# Side-chain replacements in a minibinder against a HigA2-like helix-turn-helix protein

The target was a HigA2-like helix-turn-helix domain-containing protein from Gammaproteobacteria.

Target sequence: MIEIEESSGNVYDDLGMDNAIDMSAKSELATKMNEVIKARRLTHVQASEIMGLSQATISGILRGDFRDVGEARMKECLSLLEHDIPDQ

Starting binder sequence: PSLVEKELKNAKNPKEVKKTLQKLVEEAPLPGNEELIQAKFALADLIREGASKKMMKKLLKKVKRLKKKYPEHKEYADFLIEVTKYYIKN

Computed backbone of the complex, before any changes:
Amino acid sequence: MIEIEESSGNVYDDLGMDNAIDMSAKSELATKMNEVIKARRLTHVQASEIMGLSQATISGILRGDFRDVGEARMKECLSLLEHDIPDQ
Amino acid sequence: PSLVEKELKNAKNPKEVKKTLQKLVEEAPLPGNEELIQAKFALADLIREGASKKMMKKLLKKVKRLKKKYPEHKEYADFLIEVTKYYIKN
Repeated sequence: MIEIEESSGNVYDDLGMDNAIDMSAKSELATKMNEVIKARRLTHVQASEIMGLSQATISGILRGDFRDVGEARMKECLSLLEHDIPDQ
Repeated sequence: PSLVEKELKNAKNPKEVKKTLQKLVEEAPLPGNEELIQAKFALADLIREGASKKMMKKLLKKVKRLKKKYPEHKEYADFLIEVTKYYIKN
């Protein structure tokens, strides 16, 4: 797997952005959220309830509007989404 | 004409152009490629922040390189290139 190539391909870094590491990490988290929501066929309302975020915040994250959302908060929310098992 | 050209038909000033470009990139589906996903998100972010033409020219160069690197995503890269070019022009 080409993890090194993905690191060297940080678009935010190539643009010279000061927060490139942070934005790249958030981009990765948002992508994973999109994938889980799609795979589980969740609405944004259902996802917001699982993650404890407003629907507006979730929709923003999924379209890339996450500069003002903390990375730690996004990690926590993704963990909630990934570990939400309906038969529990 | 391209989807971008069609959507810009009714934009009458730079403010409306910016809003249309922002909507087009934000609503575009995620491609199956991590670097192009970053390029999509970066483009949307830069439009929302009102980034300089200098910054957008840097992004344009990057997306053109991604187009060459990932020919299977040529059409997606061309979409991002077109949005970026219209932003720079307006």

All structures and binding effects described here were predicted by computation, and none was measured.

## Binder helix 3 and the preceding loop

The first variant introduced p.Glu34Lys and p.Glu49Pro into the parent (the best binder so far, here the starting design). Glu34 had no stable target contact, and Glu49 only grazed target Arg67. The variant was predicted to be less able to bind. Lys34 formed a salt bridge with target Glu28, but binder Arg48 lost its hydrogen bond to the backbone of target Gly64. Proline may have distorted the helix beside Arg48, although the replacements were not separated.

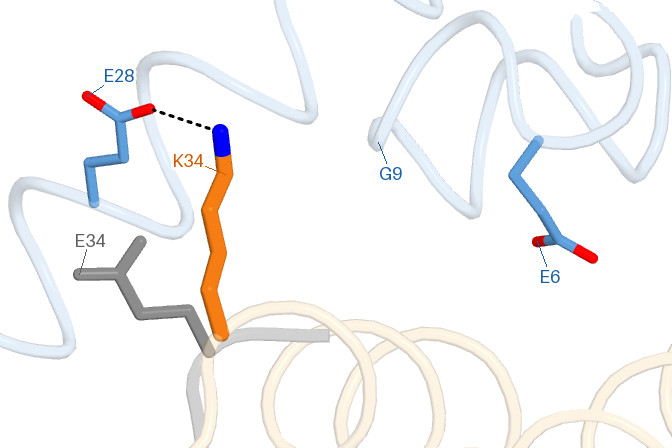
The p.Glu34Lys site with target Glu6, Gly9 and Glu28, showing the old side chain in gray, the new one in orange and target residues in blue. Only one of the repeated predictions is pictured each time, with dashes for its possible hydrogen bonds; a bond that most other predictions lack is treated as absent in the text.

Replacement p.Phe41Leu altered a residue nestled among target Ser27, Ala30, Arg63, Gly64 and Phe66. It severely undermined the modelled interaction. The binder shifted, Leu41 reached target Tyr12 and Met23 in place of Ser27, Ala30 and Arg63, and binder Glu26 lost its salt bridge to Arg63. Leucine probably could not fill the space occupied by the broad, flat ring.

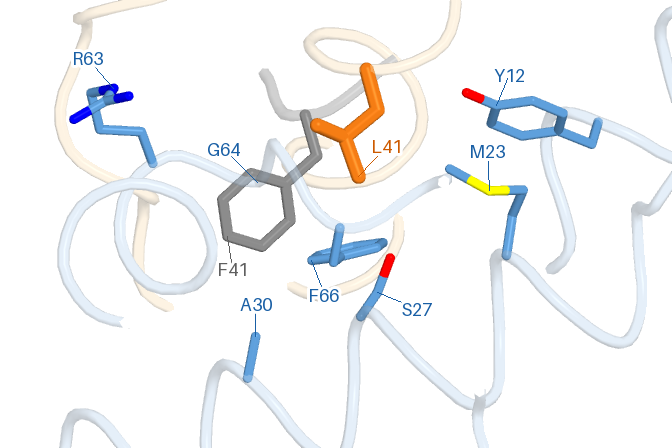
The p.Phe41Leu site with target Tyr12, Met23, Ser27, Ala30, Arg63, Gly64 and Phe66.

Replacement p.Asp45Lys reversed the charge of a residue paired with target Arg67. The computed verdict was a loss. Lys45 lay against target Met17 and Met23, while binder Arg48 lost its salt bridge to target Asp65 and sat near Arg67. Removing the acid likely left this cluster of positive charges unbalanced.

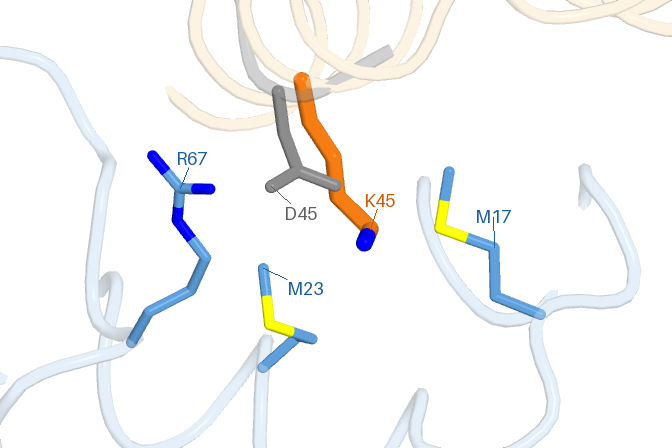
The p.Asp45Lys site with target Met17, Met23 and Arg67.

Replacement p.Gly32Lys added a side chain at a loop position with no lasting target contact. The variant was predicted to bind more tightly than the parent and became the new parent. Lys32 also stayed clear of the target, although binder Glu35 gained a hydrogen bond to target Ser7. Any benefit was probably indirect, perhaps through a less flexible loop.

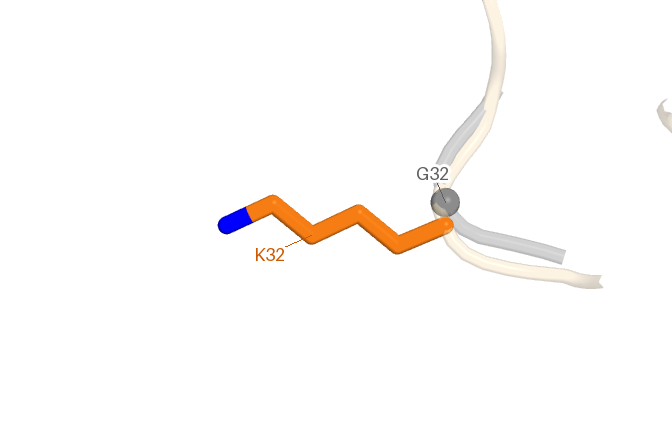
The p.Gly32Lys site, with no target residue close enough to be drawn.

The next variant combined p.Gln38Tyr and p.Glu49Lys. Gln38 had rested against target Val11 and hydrogen-bonded to its backbone and to target Ser24, while Glu49 bordered target Arg67. The variant was expected to be far less able to bind. Tyr38 lay against target Ser27 and Glu28 without the glutamine's hydrogen bonds, and Lys49 put a positive charge near Arg67. Either change could have contributed.

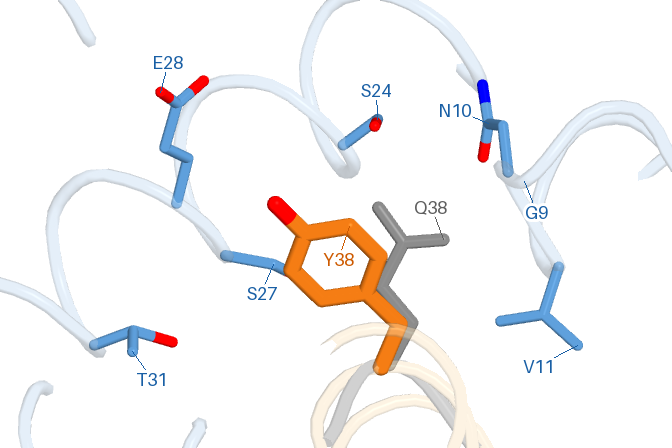
The p.Gln38Tyr site with target Gly9, Asn10, Val11, Ser24, Ser27, Glu28 and Thr31.

## The flanks of the interface

Replacements p.Glu35Asp and p.Arg65Leu changed a hydrogen-bond partner of target Ser7 and a salt-bridge partner of target Glu6, respectively. The predicted interaction was essentially undisturbed, and the parent was retained. Asp35 only brushed target Gly9 and Val11, and Leu65 made no stable contact. The lost polar links probably contributed little, as is common where water competes for them.

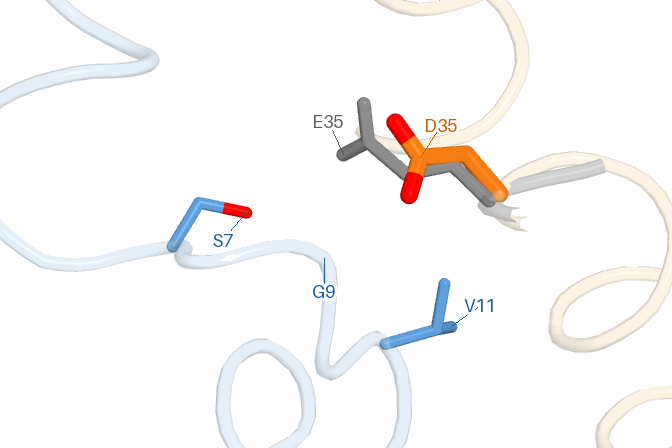
The p.Glu35Asp site with target Ser7, Gly9 and Val11.

Replacement p.Pro14Ser affected a helix 2 residue with no persistent target contact. The computed verdict was neutral, and the change was not kept. Ser14 likewise remained outside the interface.

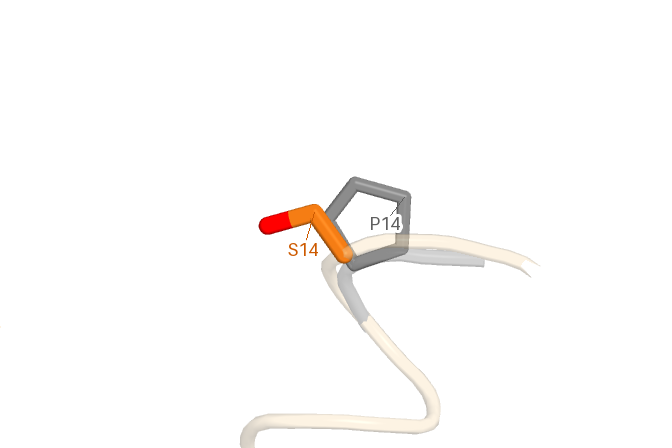
The p.Pro14Ser site, with no target residue near enough to be shown.

Replacements p.Leu30Phe and p.Leu59Ala were made together. Leu30, in the loop, had contacted target Thr31 and Asn34, and Leu59, in helix 4, target Leu15. The modelled complex was tighter than that of the parent, and both replacements were carried forward. Each new residue kept its predecessor's partners. Binder Ala42 and Asp45 now also met target Met17, and Lys62 met Leu15, which binder Met55 no longer touched. The ring may have covered its patch better, or alanine may have let the helices settle closer; neither was tested alone.

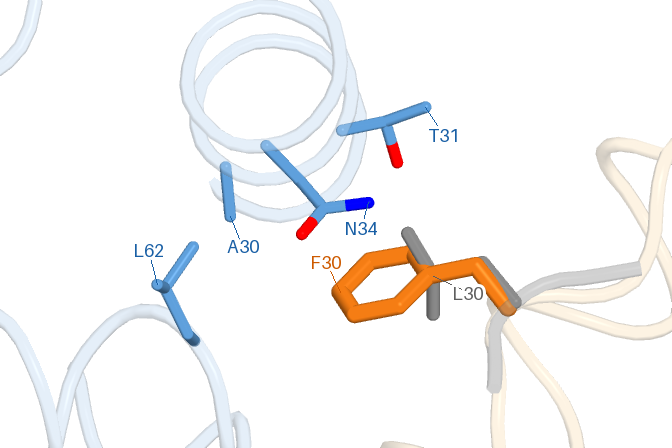
The p.Leu30Phe site with target Ala30, Thr31, Asn34 and Leu62.

## Binder helix 3 opposite target Val11 and Met17

Replacement p.Ala42Leu enlarged a residue seated against target Tyr12 and Met17. The variant was predicted to be much less able to bind. Leu42 additionally reached target Val11 and Leu15, but binder Gln38 lost contact with Tyr12, and Asp45 with Met17. Despite the hydrophobic surroundings, the extra bulk probably wedged the surfaces apart.

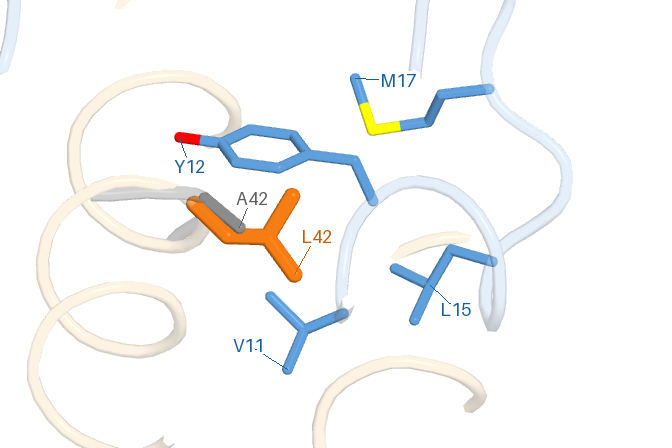
The p.Ala42Leu site with target Val11, Tyr12, Leu15 and Met17.

The following variant carried p.Glu35Ser and p.Leu46Phe. Glu35 had lain against target Gly9, near the like-charged target Asp14, and Leu46 against target Met17. Together the replacements undermined the computed interaction. Ser35 only skimmed target Val11, and Phe46 touched both Leu15 and Met17. Binder Ala42 lost Met17, and Lys58 lost its hydrogen bond to the Leu15 backbone. Crowding by the ring was plausible, but an effect of serine could not be excluded.

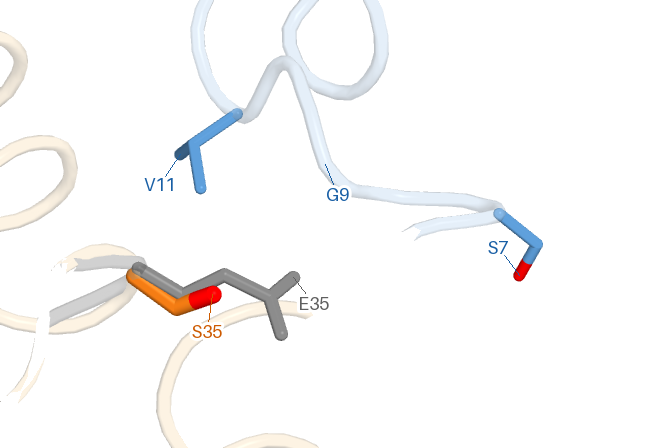
The p.Glu35Ser site with target Ser7, Gly9 and Val11.

## The surface around target Asn34 and Arg63

Replacement p.Phe30Gln put a polar side chain in place of the ring covering target Thr31 and Asn34. The predicted verdict was a loss. Gln30 hydrogen-bonded to Asn34 but no longer reached Thr31. Nonpolar coverage of this patch apparently mattered more than an added hydrogen bond.

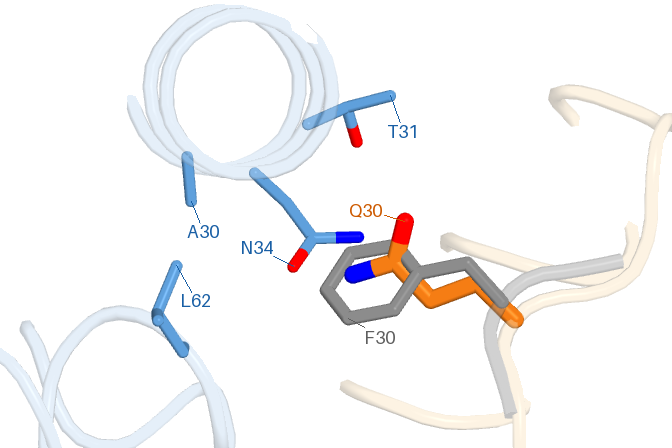
The p.Phe30Gln site with target Ala30, Thr31, Asn34 and Leu62.

Replacement p.Glu26Leu removed a helix 2 acid that lay along target Arg63 and formed a salt bridge with it. The variant was predicted to bind far less tightly than the parent. Leu26 still touched Arg63 but could not pair with its charge. Binder Phe41 also lost target Ala30, and Arg48 its hydrogen bond to target Gly64, suggesting that the salt bridge helped position the binder.

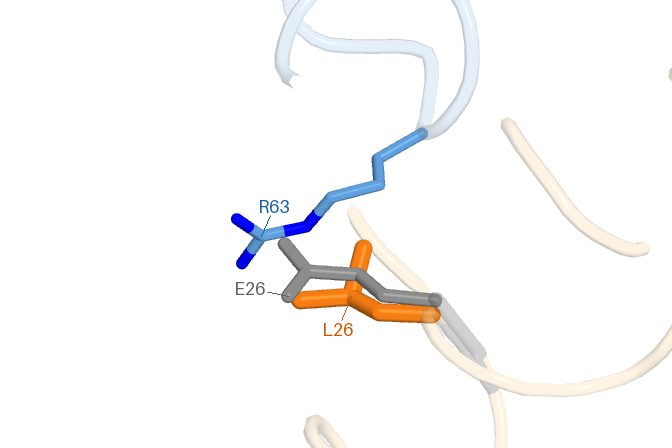
The p.Glu26Leu site with target Arg63.

## Binder helix 4 and the central ring

Replacement p.Ala59Glu introduced a charge at a position facing target Leu15. The variant was expected to be far less able to bind. Its placement on the target was too uncertain for contacts to be assigned. This position had accommodated leucine and alanine, so the likelier problem was burial of a carboxylate against a hydrophobic side chain.

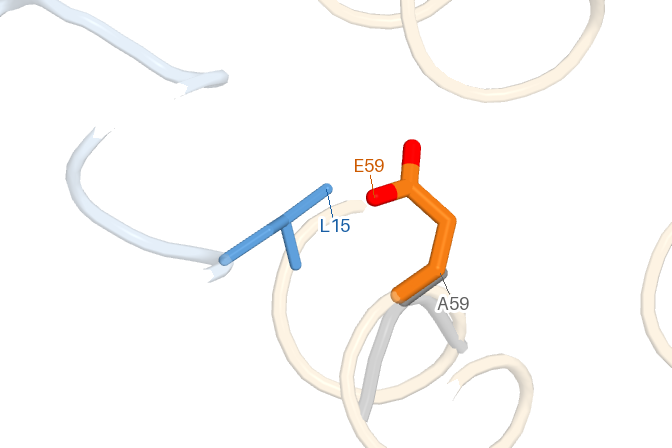
The p.Ala59Glu variant laid onto the parent's pose, with target Leu15.

Replacements p.Phe41Tyr and p.Lys62Trp were combined. Phe41 had filled the site lined by target Ser27, Ala30, Leu62, Arg63, Gly64 and Phe66. Binder Lys62 had lain across target Val11, Asp14 and Leu15, forming a salt bridge with Asp14. The modelled interaction was strongly undermined. Both new residues kept these neighbours, and Tyr41 hydrogen-bonded to the backbone of target Leu62. However, Trp62 offered Asp14 only a neutral hydrogen bond, and binder Gln38 lost its bond to the Val11 backbone. The lost charge pair or crowding at either site could have been responsible.

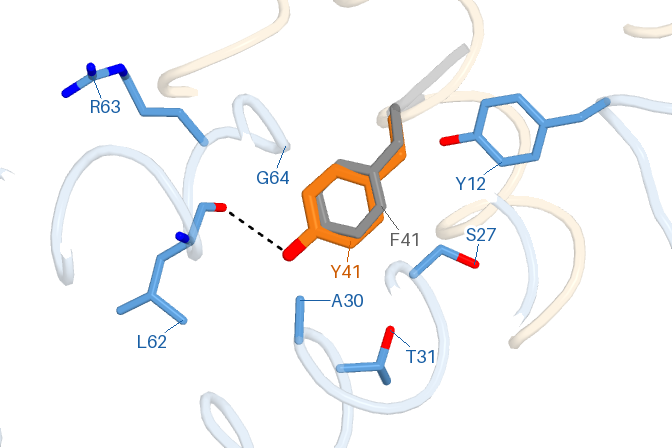
The p.Phe41Tyr site with target Tyr12, Ser27, Ala30, Thr31, Leu62, Arg63 and Gly64.

Another variant paired p.Lys58Ile with p.Arg65Leu. Lys58 had touched target Leu15 and hydrogen-bonded to its backbone, whereas Arg65 now only grazed target Glu5. The computed verdict was neutral, so the parent stood. Ile58 and Leu65 made marginal contact with target Leu15 and Glu6, respectively. Neither basic residue appeared essential.

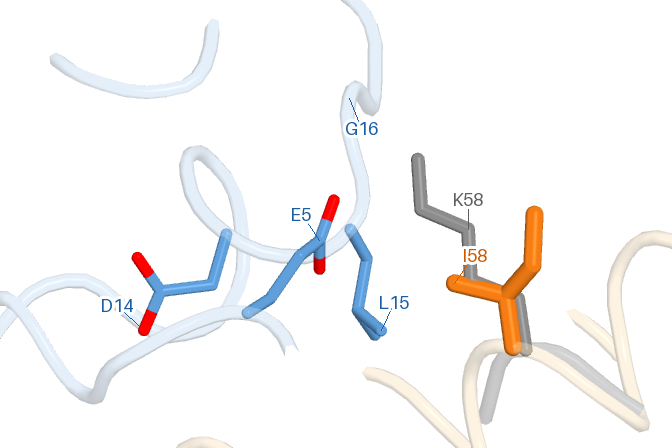
The p.Lys58Ile site with target Glu5, Asp14, Leu15 and Gly16.

## The start of binder helix 3, the loop and helix 2

Replacements p.Glu35Lys and p.Ala39Met changed the acid beside target Gly9 and Asp14 and a small residue at the edge of target Val11. The variant was predicted to bind about as tightly as the parent and was not adopted. Lys35 hydrogen-bonded to the Gly9 backbone, and Met39 brushed Val11 and Leu15. Binder Ala59 lost Leu15 and Lys62 lost Val11, which may have offset any benefit from removing the repulsion with Asp14.

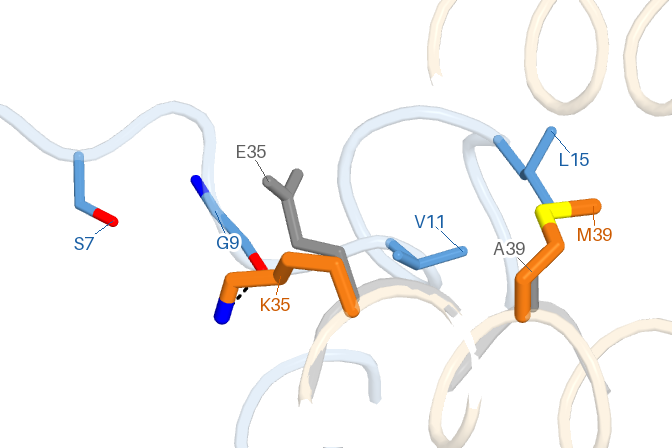
The p.Glu35Lys and p.Ala39Met sites with target Ser7, Gly9, Val11 and Leu15.

Replacement p.Glu35Asp, now made alone, shortened the same acid next to target Gly9. The variant was expected to be about as able to bind, and the parent was kept. Asp35 made only glancing contact with target Gly9 and Val11, suggesting that the glutamate's contact carried little weight.

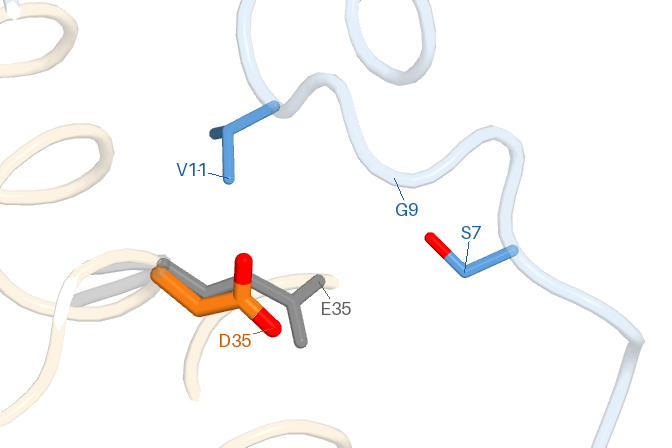
The p.Glu35Asp site with target Ser7, Gly9 and Val11.

Replacement p.Phe30Tyr added a hydroxyl to the ring lying over target Thr31 and Asn34. The predicted interaction was largely undisturbed, and the parent again stood. Tyr30 kept these contacts and hydrogen-bonded to the backbone of target Leu62. The ring probably did the useful work, with the new bond merely repaying the cost of taking the hydroxyl out of water.

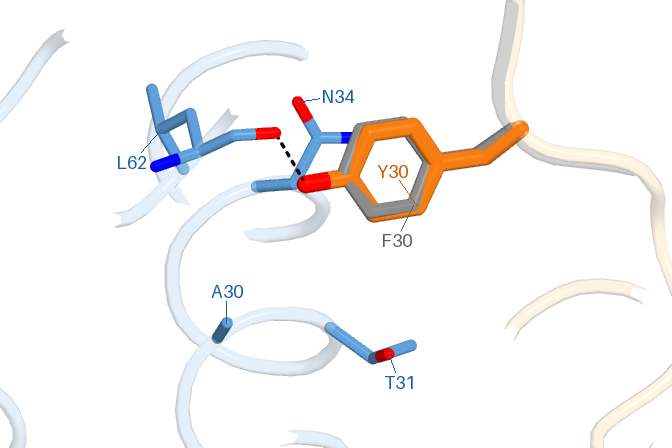
The p.Phe30Tyr site with target Ala30, Thr31, Asn34 and Leu62.

Replacement p.Glu26Leu was then paired with p.Ala39Asp. Glu26 had been the salt-bridge partner of target Arg63, and Ala39 had lightly touched target Val11. The computed verdict was a large loss. Leu26 again met Arg63 without a charge pair, Asp39 pressed against Val11, and binder Arg48 lost its bond to the target Gly64 backbone. Because p.Glu26Leu alone had caused a large predicted loss, the effect of Asp39 remained unresolved.

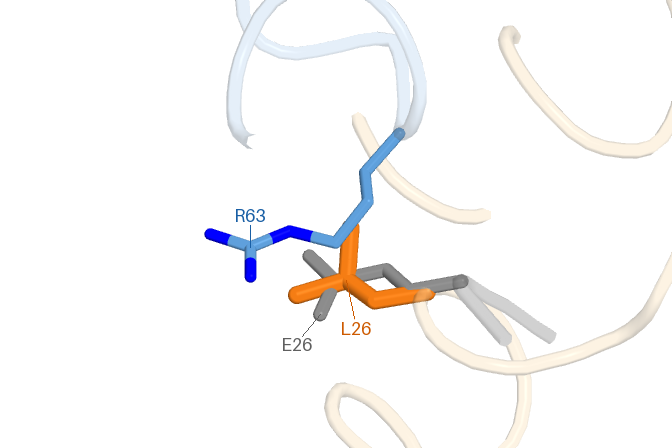
The p.Glu26Leu site with target Arg63.

## The interface as a whole

The best design carried p.Leu30Phe, p.Gly32Lys and p.Leu59Ala. It was predicted to bind far better than the starting design, with a confidently modelled interface.

Final binder sequence: PSLVEKELKNAKNPKEVKKTLQKLVEEAPFPKNEELIQAKFALADLIREGASKKMMKKALKKVKRLKKKYPEHKEYADFLIEVTKYYIKN

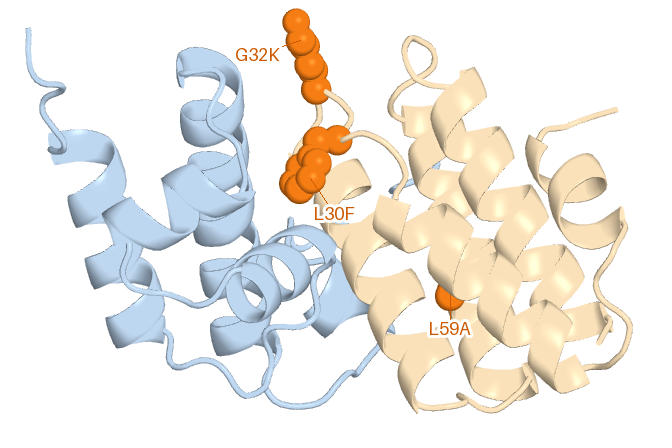
The final complex, with the target in pale blue, the binder in pale orange and side chains that differ from the start as orange spheres.

The predictions favored a binder centered on helix 3, with phenylalanine at position 41 between target Ser27, Ala30 and the Leu62–Phe66 stretch, and a small residue at 42 against target Tyr12 and Met17. They also favored acids at 26 and 45, opposite target Arg63 and Arg67, and an aromatic ring, phenylalanine or tyrosine, at 30 over target Thr31 and Asn34. Position 59 suited a nonpolar residue facing target Leu15, alanine in the best design. Lysine was preferred to glycine at 32, although it made no stable target contact.

Evidence from paired replacements, which was less direct, supported keeping Gln38 for its hydrogen bonds to target Val11 and Ser24, Leu46 against target Met17, and Lys62 opposite target Asp14. Binder Arg48, which engaged target Gly64 and Asp65, was never replaced, but its contacts were lost in several variants predicted to be weaker. Positions 14, 35, 58 and 65 tolerated some change.

The predictions disfavored leucine at 41, added bulk at 42, an acid at 59, glutamine at 30, and loss of the acids facing the target's arginines. A new hydrogen bond or salt bridge at the rim was not in itself enough to improve modelled binding.